The target surface covered by the binder centred on a largely nonpolar helical patch, bordered by charged side chains and by loops from both ends of the chain. It belonged to a ubiquinol-cytochrome c chaperone domain-containing protein from Botryosphaeriales.

Target sequence: MASRSACRACRRALQLRAPAPQQQQTRYLSQTRAVLASQPYIEAQPAREGPAAVPDTSSPPPPTTTASQKLPRKAVSNVVAEQLRQRAGASTETYVAYGATELLFRECAAQAAYRVERDADGEAPKTAKGEDLGVGEGAWYQELNLTPTFATWAQVTFLHMHLLTTRLRQFPPAHAPSWQQHLIDHFSYAAEARMASEHNIVARAVRNKYLKDLFVQWRGVTAAYDEGLVRGDAVLAAALWRNLWKGEELRPRELAMLVAYVRREVARLGRLSDAEIAAGDVGFGDLRSERRVVDEKSTMMDKPFGADE

Starting 72-residue minibinder: MSSEEFFEELKNPENLEEFLKRADDDELIEGFKKLVEYFQEQPGDPSDDQVKIIEKFIAHILYRPGYLFIFR

Computed backbone of the complex, before any changes:
């Protein structure tokens, strides 16, 4: 009974957008290699301000004051809700949407918060693969046995951004593309800042190379997670394993718990109104609450596995 | 048997189903690790066959302890 409701909610979350199918199946093992190659590698690239995804129609004009365009929006949720109620595209809509998506992004990025602790010489501990090894105390590190690295942070953040993306696709067509783009833009700024400040990647060309690689990964996880949400738990589990555990040790209980978490959060976000999403306070749940679910009997356990073949 | 030979055998759906039905838990995990190591050595994005085989292994690995759920 409840499993059909979650399945129907997942289908509704995806049916407003047809994904581009040709890229989905070819990315799984490449993403594993791309993550493994995420260590610093210096190649000459042109210096570049921030992510190129920001539209060039943004602000060339010198404002009369910088404060007038950047209001601290303590009541952002109320303003965004009113604007989504059919207000014509007022000049403030872009700043309100950008602020709301920043709040949404911060919830995504907070899930795998970590820090890098350095010694007196500025050196951090390293993983066996040479990545800066951080310190993280949240459930994503402790319960899933994930290693606190930049790559792990990026992948946990991508998962939650994808959950939001499935919901943002249901926004009115006039707004949905921009809200999705703002979410990606916030990731881009946060990721570059973290590379520079937490990981001491001072060369802009190196950061731009990592950002380019991260955008390839983002497109890959979007395709892989969309496919898993439609096709079933094994497909979703494979996508999560490749992207979060980097194709390494398989942890079946933790993976099952994560599949249950993803299904629950997709369903929950689907029940929230556009105004509730735009308020920026979605409150992602505790993945540990799915422990009870992983002990429930699968409906497939009553059938011989592989009987259809 | 080399990892390449193992993968090529499993591209035949009958061989894949036979292996997955007969493998004990250790053989299933060992076979999965062997496939992953082989695929990680290959350039480019995974083929449809590679993706299908990995998904079938994960389905069996999650099914045996009862973790593979049809949604509640």
């Amino acid at each position: 009974m409840a499993s059909r409701s979650a399945c129907r909610a997942c289908r509704r979350a995806l049916q407003l957008r047809a994904p581009a199918p040709q890229q989905q199946q070819t990315r799984y093992l490449s993403q594993t290699r791309a993550v493994l190659a995420s260590q610093p590698y210096i190649e000459a690239q042109p210096a570049r301000e921030g992510p190129a995804a920001v539209p060039d129609t943004s602000s060339p004009p010198p404002p009369t004051t910088t404060a007038s365009q950047k209001l601290p929006r303590k009541a952002v949720s109320n303003v965004v809700a009113e604007q989504l109620r059919q207000r014509a595209g007022a000049s403030t809509e872009t700043y309100v949407a950008y602020g709301a998506t920043e709040l949404l992004f911060r919830e995504c990025a907070a899930q795998a918060a970590y820090r890098v602790e350095r010694d007196a010489d500025g050196e951090a501990p390293k993983t066996a693969k040479g990545e800066d090894l951080g310190v993280g105390e949240g459930a994503w590190y402790q319960e899933l046995n994930l290693t606190p690295t930049f790559a792990t942070w990026a992948q946990v953040t991508f998962l939650h951004m994808h959950l939001l993306t499935t919901r943002l696709r249901q926004f009115p067509p006039a707004h949905a593309p921009s809200w999705q783009q703002h979410l990606i833009d916030h990731f881009s700024y946060a990721a570059e800042a973290r590379m520079a400040s937490e990981h001491n990647i001072v060369a802009r060309a190196v950061r731009n190379k990592y950002l380019k690689d991260l955008f390839v990964q983002w497109r890959g996880v979007t395709a892989a997670y969309d496919e898993g949400l439609v096709r079933g738990d094994a497909v979703l589990a494979a996508a999560l394993w490749r992207n979060l555990w980097k194709g390494e040790e398989l942890r079946p209980r933790e993976l099952a718990m994560l599949v249950a978490y993803v299904r629950r959060e997709v369903a929950r976000l689907g029940r929230l109104s556009d105004a509730e999403i735009a308020a920026g306070d979605v409150g992602f749940g505790d993945l540990r609450s799915e422990r009870r679910v992983v002990d429930e009997k699968s409906t497939m356990m009553d059938k011989p596995f592989g009987a259809d073949e | 048997m080399s990892s390449e030979e193992f993968f090529e055998e499993l591209k035949n759906p009958e061989n894949l189903e036979e292996f997955l039905k007969r493998a004990d838990d250790d053989e299933l995990i060992e076979g999965f690790k062997k496939l992953v190591e082989y695929f990680q050595e290959q350039p480019g994005d995974p083929s449809d066959d590679q993706v299908k085989i990995i998904e079938k292994f994960i389905a069996h690995i999650l099914y045996r302890p009862g973790y593979l759920f049809i949604f509640r």

Binder residues Phe32, Val36, Ile54 and Ile58 surrounded target Trp241, while binder Ile61, Leu62 and Tyr67 lay against target Pro252. Binder Tyr63 reached the target's C-terminal loop. All structures and binding changes were computed from modelled interfaces, not measured.

## Step 1: P46Y, I54Y, I61L

With P46Y, I54Y and I61L, predicted binding was far weaker than at the start. Pro46 had grazed target Arg27 and Leu29, Ile54 had rested on target Trp241, and Ile61 on target Leu250 and Pro252. Tyrosine may have crowded the tryptophan, but the variant could not be placed reliably, leaving the cause open.

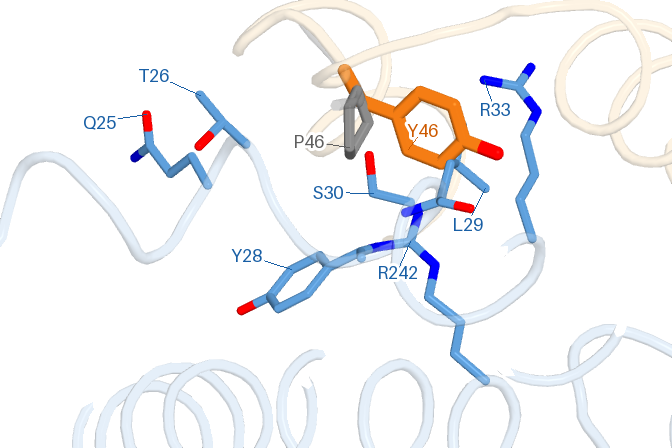
P46Y is overlaid on the earlier pose near target Tyr28 and Leu29, with the old side chain gray, the new one orange and target residues blue. The close-ups each come from a single predicted structure, whose polar contacts are dashed; only those that persist from model to model count as bonds in the text.

## Step 2: Q40Y, D45H, F71H

The replacements Q40Y, D45H and F71H were inferior by the score. Asp45 had hydrogen-bonded to target Thr26, Phe71 had lain against target Asp233 and Arg263, and Gln40 had made only glancing contacts. The histidines may have disturbed those loop interactions, although no dependable pose emerged to show it.

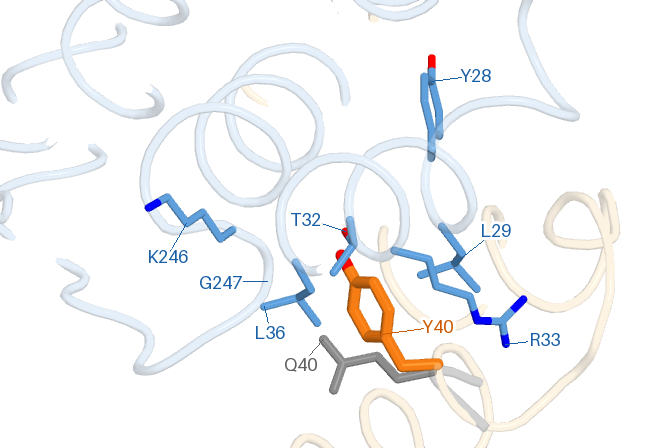
Q40Y is overlaid on the earlier pose near target Arg33, Lys246 and Gly247.

## Step 3: E17Q, Y63F, L68I

Predicted affinity decreased sharply with E17Q, Y63F and L68I, so the starting design remained the running best. E17Q removed a like charge near target Glu309, L68I reshaped a side chain touching target Asp233, and Y63F removed the hydroxyl from a residue hydrogen-bonded to the target backbone at Met300, Met301 and Lys303. That loss was a plausible cause, but the new pose was uncertain.

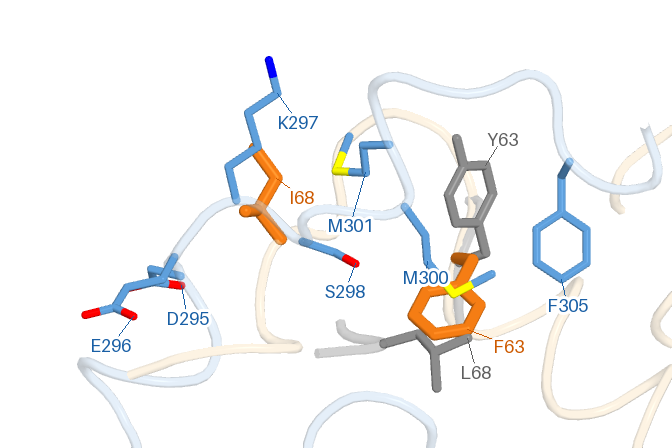
Y63F and L68I are overlaid on the earlier pose near target Met300, Met301 and Phe305.

## Step 4: R22K, P46L

With R22K and P46L, predicted binding was far stronger, and both were carried forward. Binder position 22 had no lasting contact before or after. Where Pro46 had only brushed target Arg27 and Leu29, Leu46 nestled against both and formed a backbone-to-backbone hydrogen bond with Arg27. Leucine has the backbone NH that proline lacks, which may explain the gain, though P46L was not tested alone. In the shifted pose, binder Ile58 also reached target Leu250.

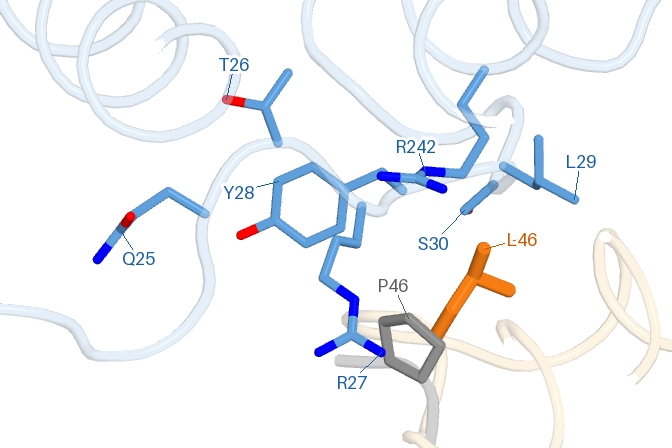
P46L is shown with target Arg27, Tyr28 and Leu29.

## Step 5: Q40K, K52R, A59G

Adding Q40K, K52R and A59G increased predicted affinity and gave a new running best. Lys40 kept glutamine's hydrogen bond to the backbone of target Gly247, left target Leu29 and gained a salt bridge with target Glu248. Position 52 stayed off the interface and position 59 at its margin, so the charge pair was the likeliest, though unproven, explanation. The binder also moved, bringing Ile58 against target Ala237.

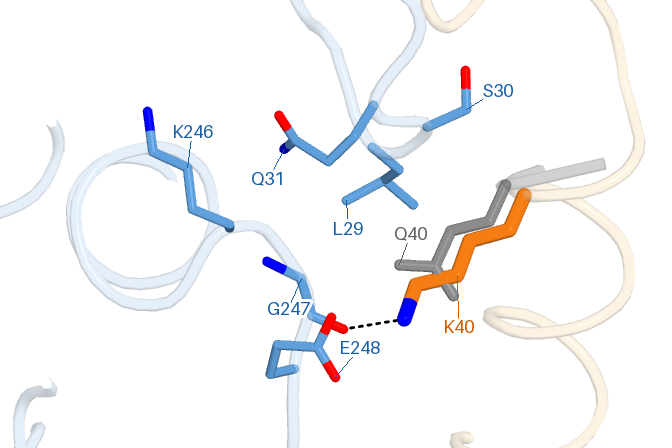
Q40K is shown with target Leu29, Gly247 and Glu248.

## Step 6: L46K, I70V, R72Q

A variant carrying L46K, I70V and R72Q was less likely to bind, by the model. Lys46 lost leucine's hydrogen bonding and packing around target Arg27, while positions 70 and 72 lost only faint contacts. Since lysine also has a backbone NH, that group alone seemed insufficient; a positive charge may be unwelcome beside the arginine.

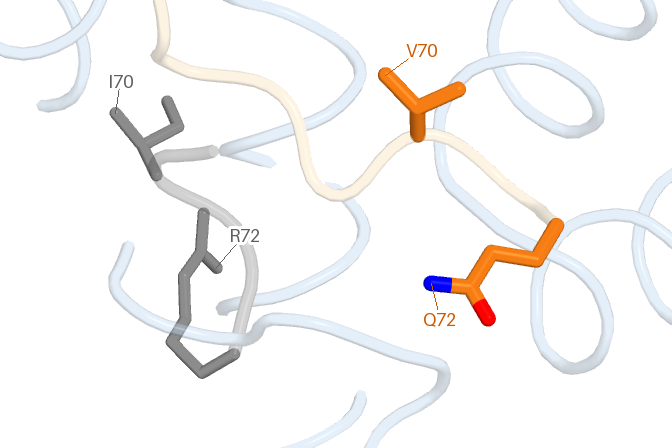
I70V and R72Q are shown with the old binder laid onto the new pose and no target residue close enough to draw.

## Step 7: D25Y, Y67F

D25Y and Y67F left predicted affinity about the same and were not kept. Tyr25 gained a light touch on target Pro252. Phe67 preserved tyrosine's packing with target Pro252, Arg253, Ala256 and Val294, suggesting that this contact did not need the hydroxyl.

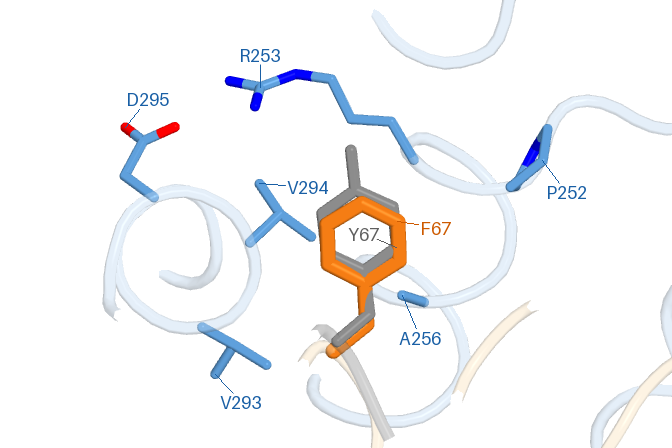
Y67F is shown with target Pro252, Arg253, Ala256 and Val294.

## Step 8: D45P, Y63Q, Y67F

Together, D45P, Y63Q and Y67F were far inferior by the score. Gln63 only skimmed the target loop where tyrosine had bonded to the backbone and pressed against Met301, Lys303 and Phe305. Pro45 traded target Thr26 for Gln24 and Tyr28, and Phe67 retained only target Pro252. As Y67F had been tolerated, losing the ring at position 63 was a likelier cause.

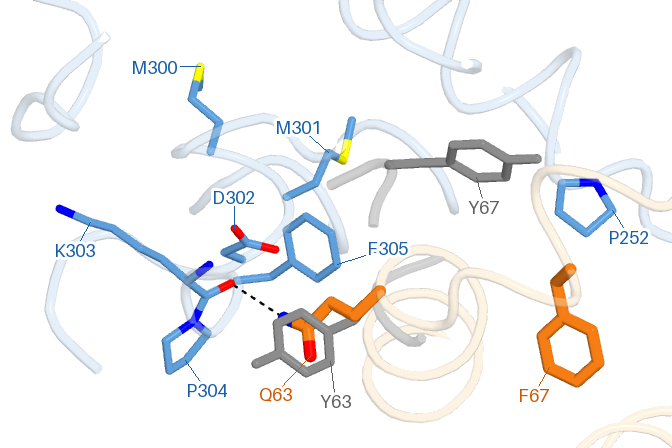
Y63Q and Y67F are shown with target Pro252, Met301 and Phe305.

## Step 9: F32V, F39V, G66F

F32V, F39V and G66F made the design much less likely to bind, by the model, and left its pose unresolved. Phe32 had spanned target Trp241 and Leu250, a reach that valine probably could not match. Phe39 and Gly66 had made only slight contacts, although replacing them could have disturbed the binder's own fold.

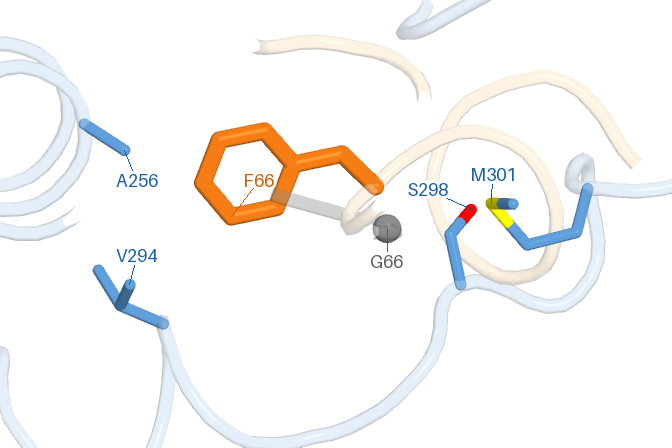
G66F is overlaid on the earlier pose near target Ser298 and Met301.

## Step 10: Q42E, E55I

Predicted binding became much weaker with Q42E and E55I. Ile55 sat against target Ala234 and Val235 but could not reproduce glutamate's salt bridge with target Arg231. That bridge may have outweighed any repulsion from nearby target Glu227. Position 42 lost just a fleeting contact with target Ser30.

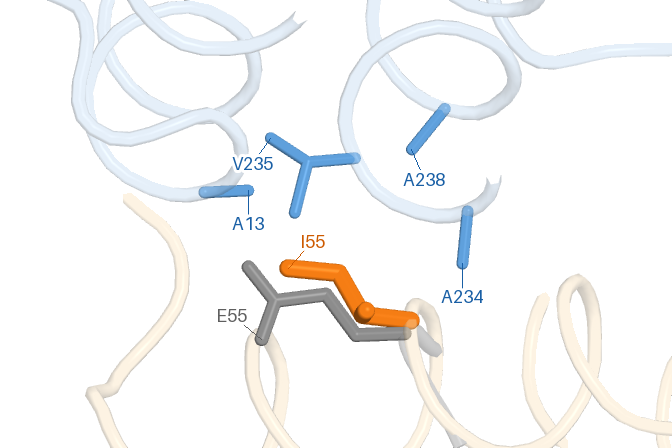
E55I is shown near target Ala234 and Val235, with the old binder laid onto the new pose.

## Step 11: Y63A, F69Y, F71V

Y63A, F69Y and F71V brought a large decrease in predicted affinity. Ala63 kept none of tyrosine's contacts, and Val71 no longer reached target Ala2. Tyr69 met target Lys297 and binder Gly66 bonded to target Ser298, but these gains apparently could not make up for the lost interactions.

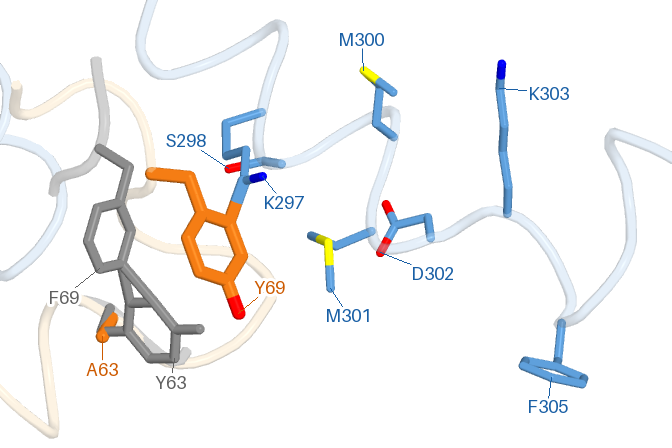
F69Y and Y63A are shown with target Lys297, Met301 and Phe305.

## Step 12: K40N, D45P, G59A

The variant with K40N, D45P and G59A was far inferior by the score. Shorter, neutral Asn40 touched target Leu29 but lost the links to target Gly247 and Glu248, consistent with a preference for lysine there. Pro45 moved from target Thr26 to Tyr28, and Ala59 remained marginal; either could also have contributed.

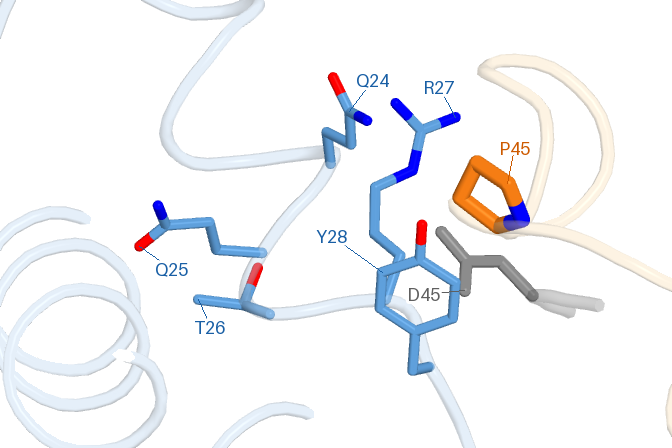
D45P is shown with target Thr26 and Tyr28.

## Step 13: D45P, Y67F, F69K

Predicted binding was essentially unchanged by D45P, Y67F and F69K, and the running best stood. Pro45 again met target Tyr28, and Lys69 grazed target Arg253. In the shifted pose, Phe67 left the surface and binder Tyr63 lost its hydrogen bonds to target Met301 and Lys303. The contacts did not explain why these losses were tolerated.

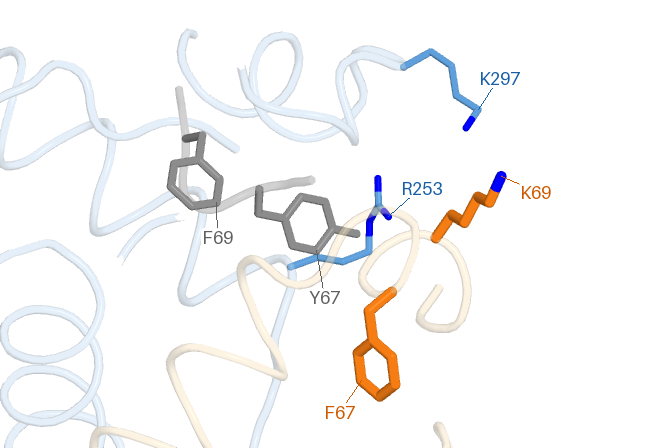
F69K and Y67F are shown near target Arg253 and Lys297, with the old binder laid onto the new pose.

## Step 14: D45G, V51F, Y67D

After D45G, V51F and Y67D, predicted affinity decreased steeply. Asp67 exchanged aromatic packing for a hydrogen bond to target Ser298, Gly45 lost target Thr26, and Phe51 met target Ala238 and Arg242 instead of Arg27. The added bulk or charge may have displaced the binder, whose Lys40 lost its bond to target Gly247.

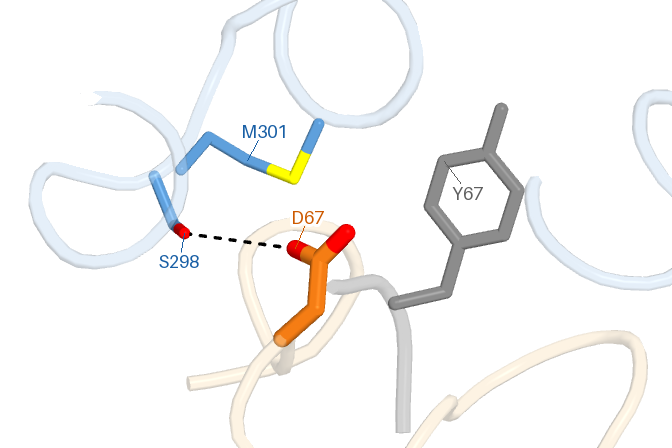
Y67D is shown near target Ser298 and Met301, with the old binder laid onto the new pose.

## Step 15: G59Y, Y63L

With G59Y and Y63L, the design was far less likely to bind, by the model. Tyr59 settled against target Ala234, but Leu63 made no lasting contact, and binder Glu55, Ile58 and His60 each lost some packing. Bulk at position 59 may have pushed the helix aside, or leucine may have been a poor substitute for tyrosine.

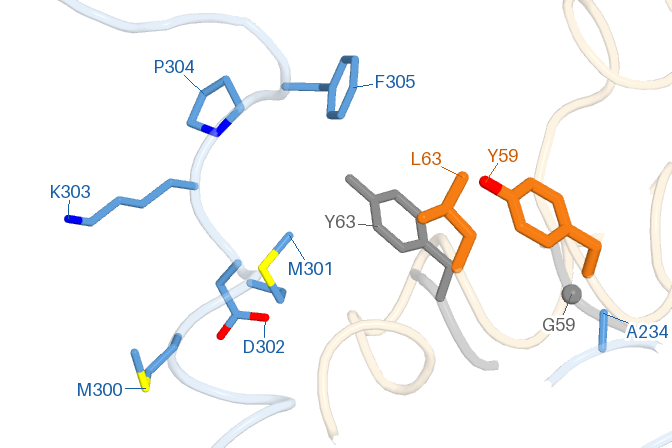
Y63L and G59Y are shown with target Ala234, Met301 and Phe305.

## The best design and the target's preferences

The best design came from step 5. It carried R22K, Q40K, P46L, K52R and A59G, and its confidently modelled interface gave far stronger predicted binding than the start.

Final sequence: MSSEEFFEELKNPENLEEFLKKADDDELIEGFKKLVEYFKEQPGDLSDDQVRIIEKFIGHILYRPGYLFIFR

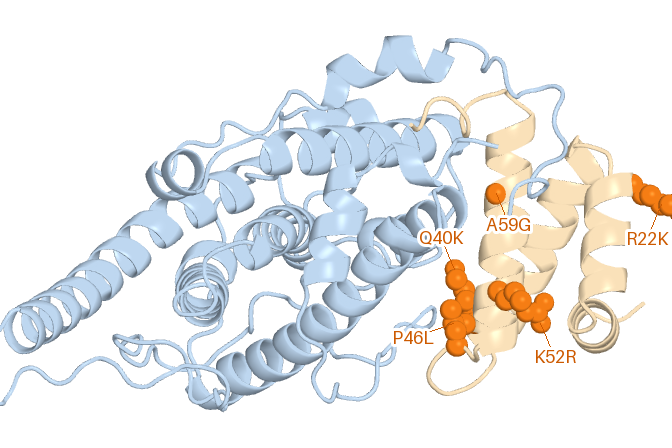
The final complex is shown with the target pale blue, the binder pale orange and side chains that differ from the start as orange spheres.

The predictions favored a nonpolar binder core of Phe32, Val36, Ile54, Ile58, Ile61 and Leu62 over target Trp241, Leu250 and Pro252. Around it, they favored leucine at position 46 to pair with the backbone of target Arg27, lysine at 40 opposite target Glu248, glutamate at 55 opposite target Arg231, and tyrosine at 63 against the target's C-terminal loop. Position 67 accepted tyrosine or phenylalanine.

Every variant that replaced Tyr63 fared far worse. The predictions also argued against proline or lysine at binder position 46, removing the charge at 40 or 55, shrinking Phe32, adding bulk at 51, 54 or 59, and placing aspartate at 67. Because replacements always came in groups, each of these preferences remained an inference.